# Shaping a nanobody against a Nocardia DUF397 protein

The target is a DUF397 domain-containing protein from Nocardia: MSTSFFKSTFSGSDQTCVEVAHRTDTVLIRDSKYTGPVHEQPTVSVPASDWPAFLDLVLSLRSGKPGGAVEIALHPDGGATIVGEGAALVYNADEWDAFAKGVADGEFDRH

The starting binder is a 123-residue nanobody: EVQLLESGGGEVQPGGSLRLSCAASGFTISVRNMSWYRQAPGKQREWVSIIRFDGSTRYAESVKGRFTISRDNAKNTLYLQMSSLRAEDTAVYYCARVRTFKDETSESSVSYWGQGTLVTVKP

Co-folded model of the target and the binder:
């Protein structure tokens, strides 16, 4: 399984964004705003079994935990923070909106 | 795994009624757009109706006033209530999960299809 990260098609080419990679047992999430060494980049790991609930939560427009230690915290301005073990990824409203639209169109579904 | 499982098809007289069901699993239907399509013998599959995540609905002109799309979010189930059935309504009916930001009546917007259930309106 590839660890290639991808973003929503709703993100502009110059827009910073939520990046996602599907792995065998987990889904990795990271922030394209990071500029440091790649091997140190903070990532949030979501168990594959929790991924459908994670996607449902994104679309529900509610803060919460889809399972385990991962949490989505919505900001009043339309952004969000994804909190995982050892990392927190903070997204502005434009980044989150593009991600949510991709989720609504099935772009981040596992197959 | 996303799955859509239709049921409720069968034979019916002209003017009769049927209710189709689609049990969804692997996602929550209330946060998605859901549609019915149908394919009559020898014809292309055509859009019938949609219920959007916000609860709003839309119908193909050929079924407006006779068919009602609805859902039961607690059962994660989509419905199509069909009444005043005509011979032209004979088709395999498909449940579909539809992408929000594509043409909602085009097959290219469908991300997942059910297996279909046959409705036959006797001559």
């Amino acid at each position: 399984m590839s660890t290639s990260f991808f973003k929503s098609t709703f993100s502009g080419s110059d827009q910073t964004c939520v990046e996602v990679a599907h792995r065998t047992d987990t889904v990795l999430i990271r922030d394209s705003k990071y500029t440091g060494p790649v091997h140190e980049q903070p990532t949030v790991s979501v168990p594959a079994s929790d991924w459908p609930a994670f996607l449902d939560l994104v679309l529900s427009l509610r803060s919460g935990k889809p399972g385990g230690a991962v949490e989505i915290a919505l900001h009043p301005d339309g952004g969000a923070t994804i909190v995982g073990e050892g990392a927190a990824l903070v997204y502005n409203a434009d980044e989150w909106d593009a991600f949510a639209k991709g989720v609504a169109d099935g772009e981040f579904d596992r197959h | 795994e996303v799955q859509l499982l239709e049921s409720g098809g069968g034979e019916v007289q002209p003017g009769g009624s049927l209710r189709l069901s689609c049990a969804a699993s692997g996602f929550t239907i209330s946060v998605r757009n859901m549609s019915w399509y149908r394919q009559a013998p020898g014809k292309q599959r055509e859009w019938v109706s949609i219920i959007r995540f916000d609860g709003s609905t839309r119908y193909a002109e050929s079924v407006k006033g006779r068919f009602t799309i609805s859902r039961d979010n607690a059962k994660n189930t989509l419905y199509l209530q069909m009444s005043s059935l005509r011979a032209e309504d004979t088709a395999v009916y498909y449940c579909a999960r539809v992408r929000t930001f594509k043409d909602e009546t085009s097959e290219s917007s469908v991300s997942y299809w059910g297996q279909g259930t046959l409705v036959t309106v006797k001559p």

Every structure and every effect on binding described here is computed rather than measured. Residues are numbered sequentially along each chain, not by an antibody scheme.

The site on the target combines the acidic D56, D105 and D109 with nonpolar residues such as F10, L59 and A104. The nanobody's CDR1 loop reaches from target D56 across to D109, while its CDR3 loop gathers around target D105 and D109.

## CDR3 at target D105 and D109

The first mutant pairs K102N with Y112R. Binder K102 forms a salt bridge with target D105, while Y112 hydrogen-bonds to target D109 and rests against target H111. Checked in silico, the pair looks like a large downgrade. No reliable bound structure emerges, and either substitution could be responsible. The starting design remains the parent, the best so far and the base for the next mutant.

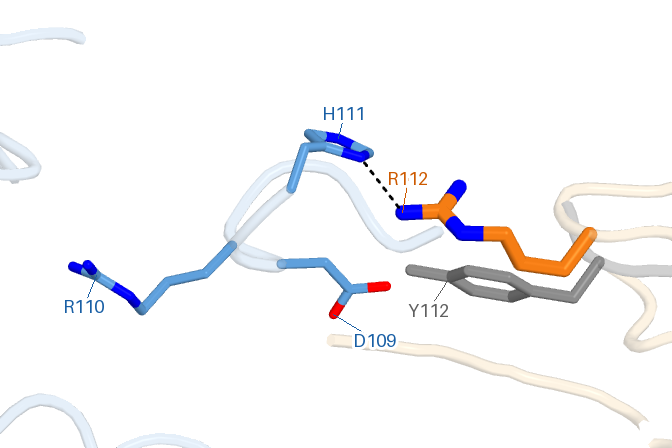
Y112R is shown by target D109, R110 and H111, with the old side chain gray, the new one orange and target residues blue. Each close-up shows one of several predicted models, with close polar atoms joined by dashes; the text counts only contacts that most of the models share.

Next, R99Q replaces an arginine that lies against target D105 and hydrogen-bonds to its backbone. With this substitution present, the binder's hold is predicted to tighten, and the mutant becomes the parent. Glutamine makes the same contacts, so they do not explain the gain, though they appear to need no positive charge.

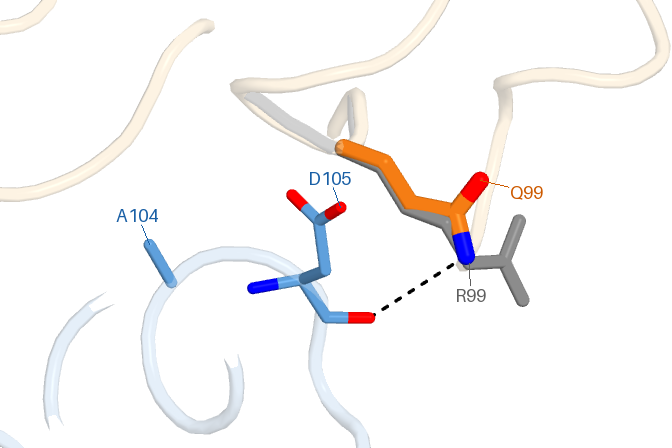
R99Q is shown beside target A104 and D105.

## CDR1 and the far end of CDR3

R32G comes with Y112F. Binder R32 touches target L59, hydrogen-bonds to the backbone of target V103 and A104, and forms a salt bridge with target D109, which is also Y112's hydrogen-bond partner. The resulting mutant is predicted to bind far more loosely than the parent, and its placement is uncertain. Losing the arginine side chain and the tyrosine hydroxyl together may leave that aspartate short of partners.

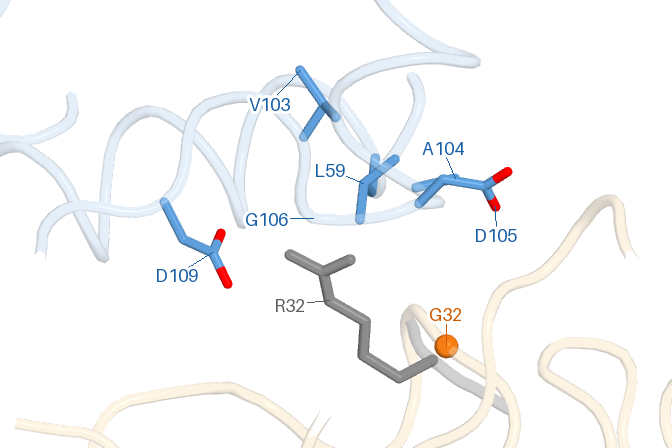
R32G is laid onto the parent's pose near target L59, V103, A104 and D109.

F27H and S111Y alter residues that only graze target D56 and D105, respectively. The binder bearing both falls far below the parent in the prediction, with no dependable pose. Such faint original contacts do not explain the drop.

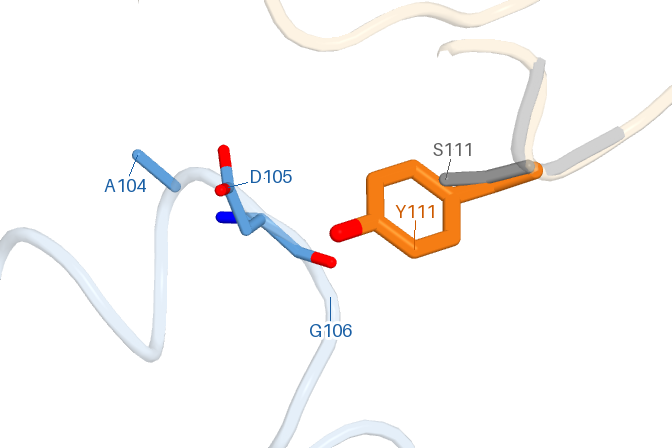
S111Y is overlaid on the parent's pose by target A104, D105 and G106.

T28N changes a threonine that sits against target D56 and hydrogen-bonds to it through both backbone and side chain. The bottom line is that predicted binding is about the same, and the parent stays. Asparagine keeps the packing and the backbone bond but loses the side-chain bond, which therefore seems dispensable.

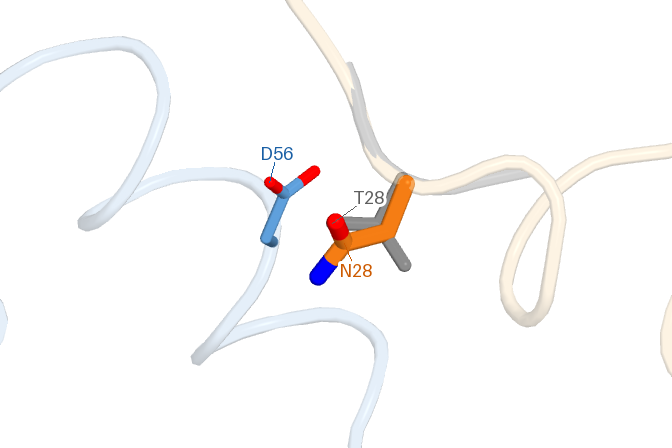
T28N is shown next to target D56.

R32L puts leucine in place of the arginine spanning target L59, V103, A104 and D109. On computational inspection, it looks like a major step down, and the binder cannot be placed with confidence. Leucine could suit target L59, but its side chain offers neither charge nor hydrogen bonds, suggesting that arginine's polar tip matters.

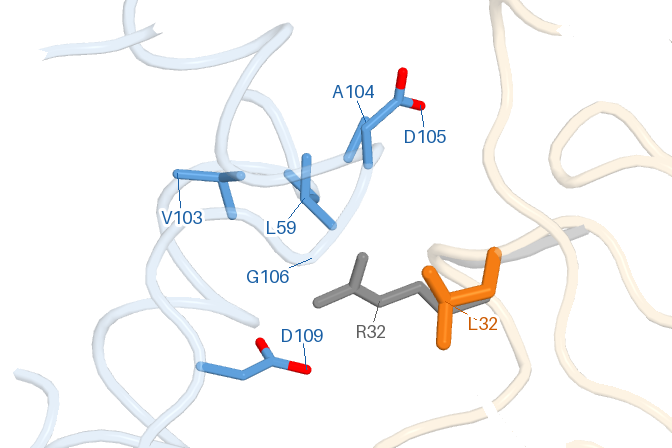
R32L is set on the parent's pose among target L59, V103, A104 and D109.

T28R and R32V together alter the contact with target D56 and that same arginine network. Provided both are present, the hold is expected to loosen sharply. No trustworthy pose results. Valine also lacks a polar tip, which may be explanation enough, but T28R's share is unknown.

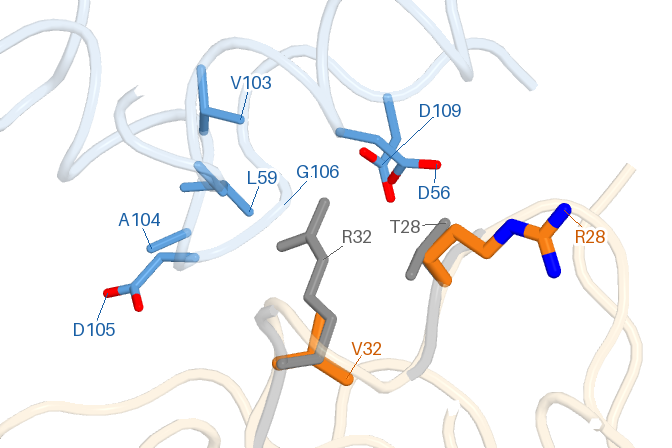
R32V and T28R are laid onto the parent's pose near target D56, L59, A104 and D109.

## Around the target's aspartates

R97Y replaces the CDR3 arginine that, like binder R32, forms a salt bridge with target D109. This mutant is modelled as a much looser binder than the parent, without a credible bound arrangement. Neutral tyrosine cannot replace the charge pairing, so the aspartate may need both arginines.

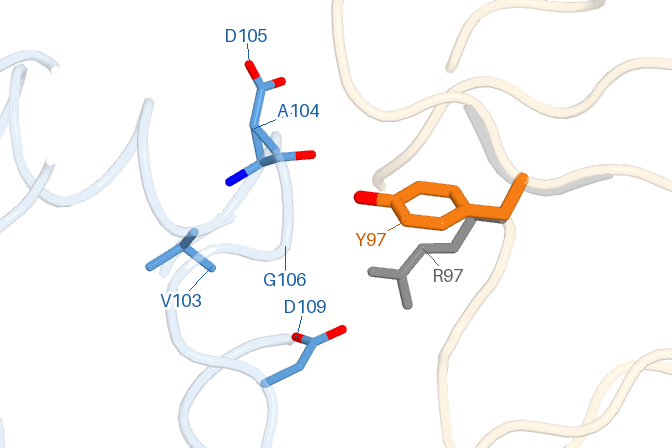
R97Y is overlaid on the parent's pose near target D105, G106 and D109.

K102N now appears alone, replacing the lysine paired with target D105. The binder bearing it is predicted to underperform the parent by a wide margin, and its position is unresolved. Asparagine is shorter and uncharged, so the lost salt bridge is the likely cause.

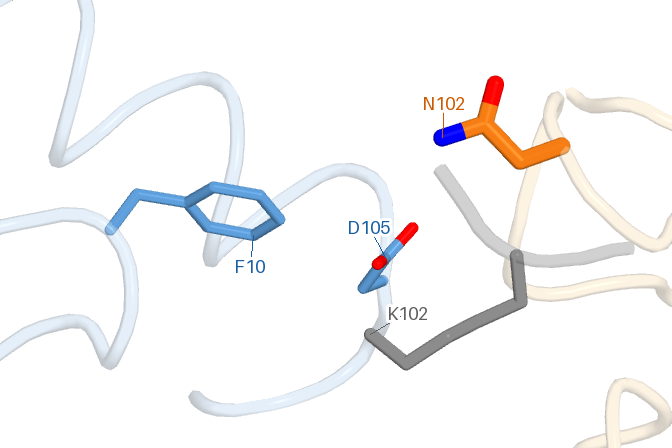
K102N is set on the parent's pose beside target F10 and D105.

R32W and Q99H put rings in place of the arginine reaching target D109 and the glutamine bonded to target D105's backbone. The verdict is much poorer predicted binding, with no reliable contacts to inspect. This fits the other losses of R32, though Q99H cannot be judged separately.

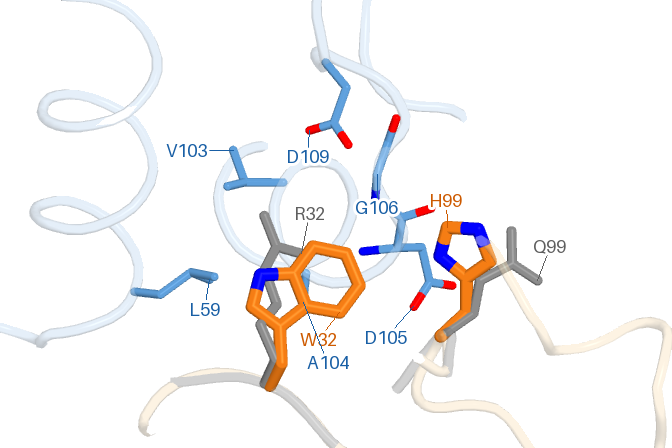
R32W and Q99H are laid onto the parent's pose by target L59, A104, D105 and D109.

T28V and R97H change partners of target D56 and D109, respectively. Checked in silico, they look like a steep downgrade, and the pose is in doubt. Short, mostly neutral histidine is probably a poor stand-in for arginine in the salt bridge, although valine may also contribute.

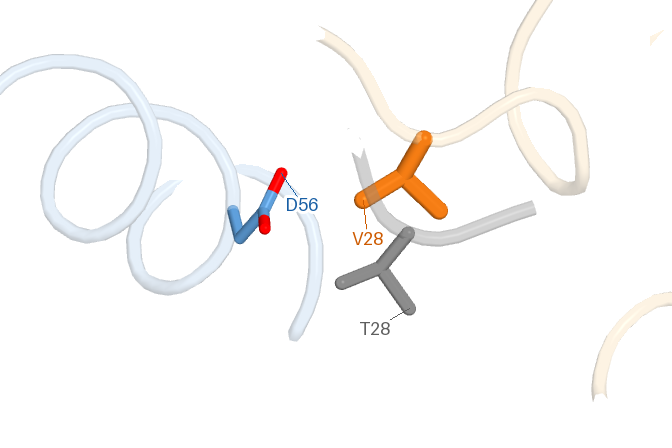
T28V is shown beside target D56.

## CDR3 along target F10, A104 and their neighbors

T100R arrives with F101Y. Both original residues hydrogen-bond through their backbones to target D105, and binder F101 nestles against target F10, K101, A104 and D105. The resulting mutant is predicted to bind more tightly and becomes the parent, keeping R99Q.

Tyrosine preserves the ring's contacts, both backbone bonds survive, and R100 adds packing against target A104, while binder Q99 loses its hydrogen bond. The added packing may help, but neither substitution can be credited alone.

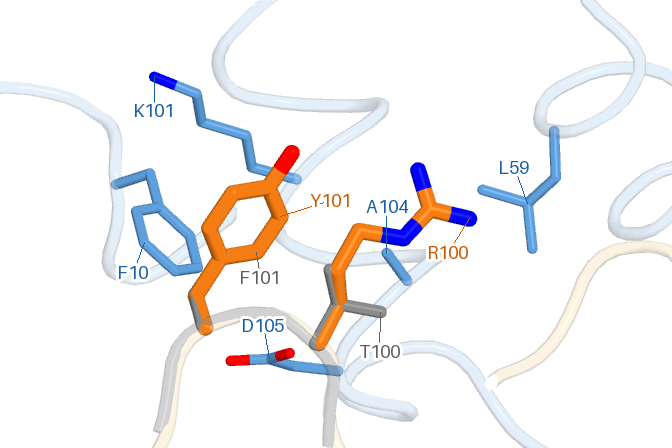
F101Y and T100R are shown with target F10, L59, K101, A104 and D105.

Q99R and R100N restore the original arginine beside target D105 and replace the new one lying against target A104. In the prediction, the binder bearing them trails the parent badly and has no well-defined pose. Undoing the earlier gain at position 99 plausibly contributes, as might lost packing at position 100.

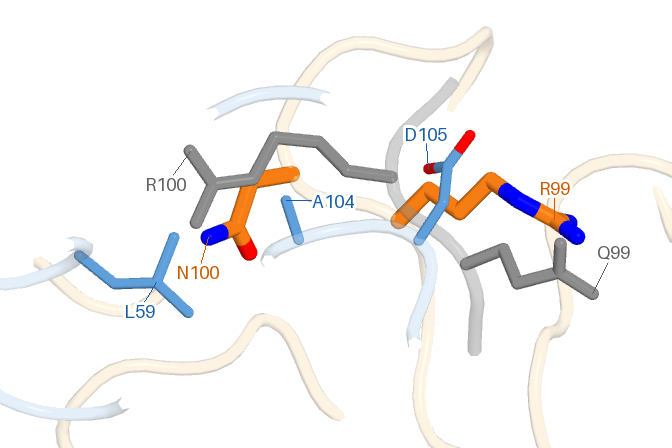
R100N and Q99R are shown near target L59, A104 and D105.

Q99Y replaces a glutamine that now simply rests against target D105. The bottom line is far poorer computed binding. Tyrosine still touches that aspartate, but the binder shifts, and R32 loses its bonds to target V103, A104 and D109. The bulky ring seems to fit only at the expense of that network.

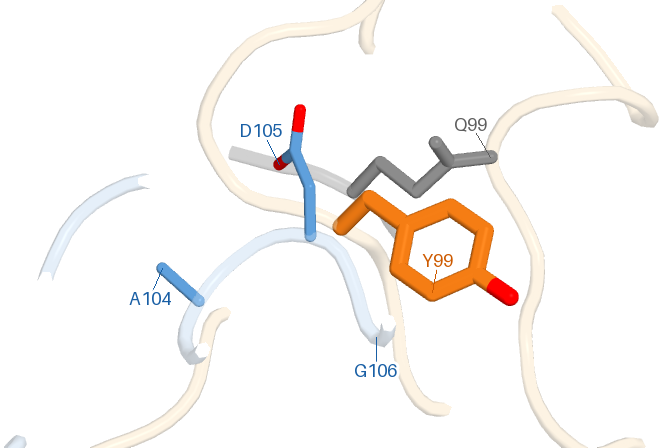
Q99Y is shown by target A104, D105 and G106.

S111M and Y112R change a serine that brushes target D105 and the tyrosine contacting target D109 and H111. With both present, the hold is predicted to loosen, so the parent stays. M111 presses against target D105, R112 forms a salt bridge with target D109, and binder Q99 regains its hydrogen bond, but the contact with target H111 disappears. Tyrosine's packing may be worth more than these additions, though methionine could carry its own cost.

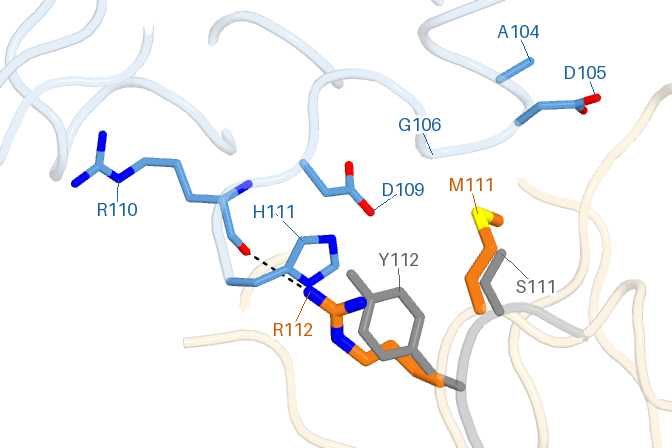
Y112R and S111M are shown with target D105, D109 and H111.

Y101R replaces the ring seated against target F10, K101, A104 and D105. Evaluated computationally, it looks like a large downgrade and yields no convincing pose. This patch probably prefers an aromatic face to another positive charge, despite the nearby aspartate.

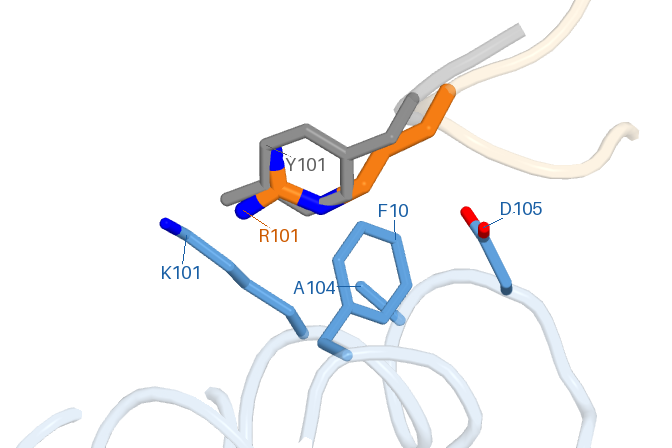
Y101R is shown among target F10, K101, A104 and D105.

## The interface as a whole

The best design carries R99Q, T100R and F101Y. It is predicted to bind far better than the start, and its interface is modelled with confidence.

Its sequence is: EVQLLESGGGEVQPGGSLRLSCAASGFTISVRNMSWYRQAPGKQREWVSIIRFDGSTRYAESVKGRFTISRDNAKNTLYLQMSSLRAEDTAVYYCARVQRYKDETSESSVSYWGQGTLVTVKP

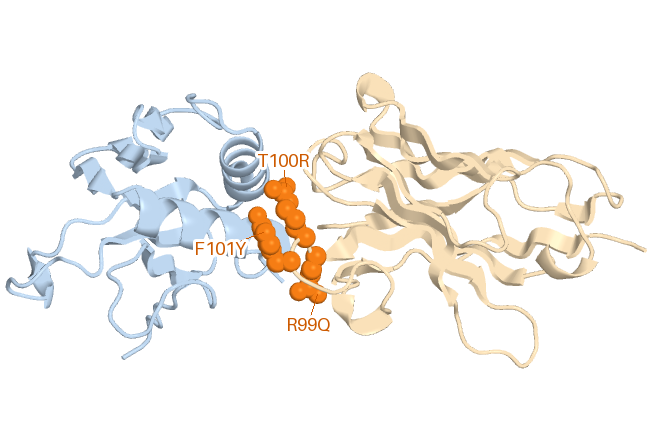
The final complex shows the target in pale blue and the binder in pale orange, with side chains that differ from the start as orange spheres.

The predictions favor positive charge in particular places: binder R32 and R97 at target D109, and binder K102 at target D105. R32 also ties into the target's backbone, and replacing any of these three alone is very costly.

They also favor aromatic rings at binder position 101, against target F10 and A104, and probably at 112, against target H111. R100 with Y101 is the preferred pairing, and glutamine suits position 99 better than arginine or tyrosine. Position 28 accepts threonine or asparagine, both keeping a backbone bond to target D56. Binder V31 covers target L59 and S60, though no alternative is tested.

The predictions argue against removing the original salt bridges, putting a bulky ring at position 99, or trading aromatic packing for arginine simply because the site is acidic.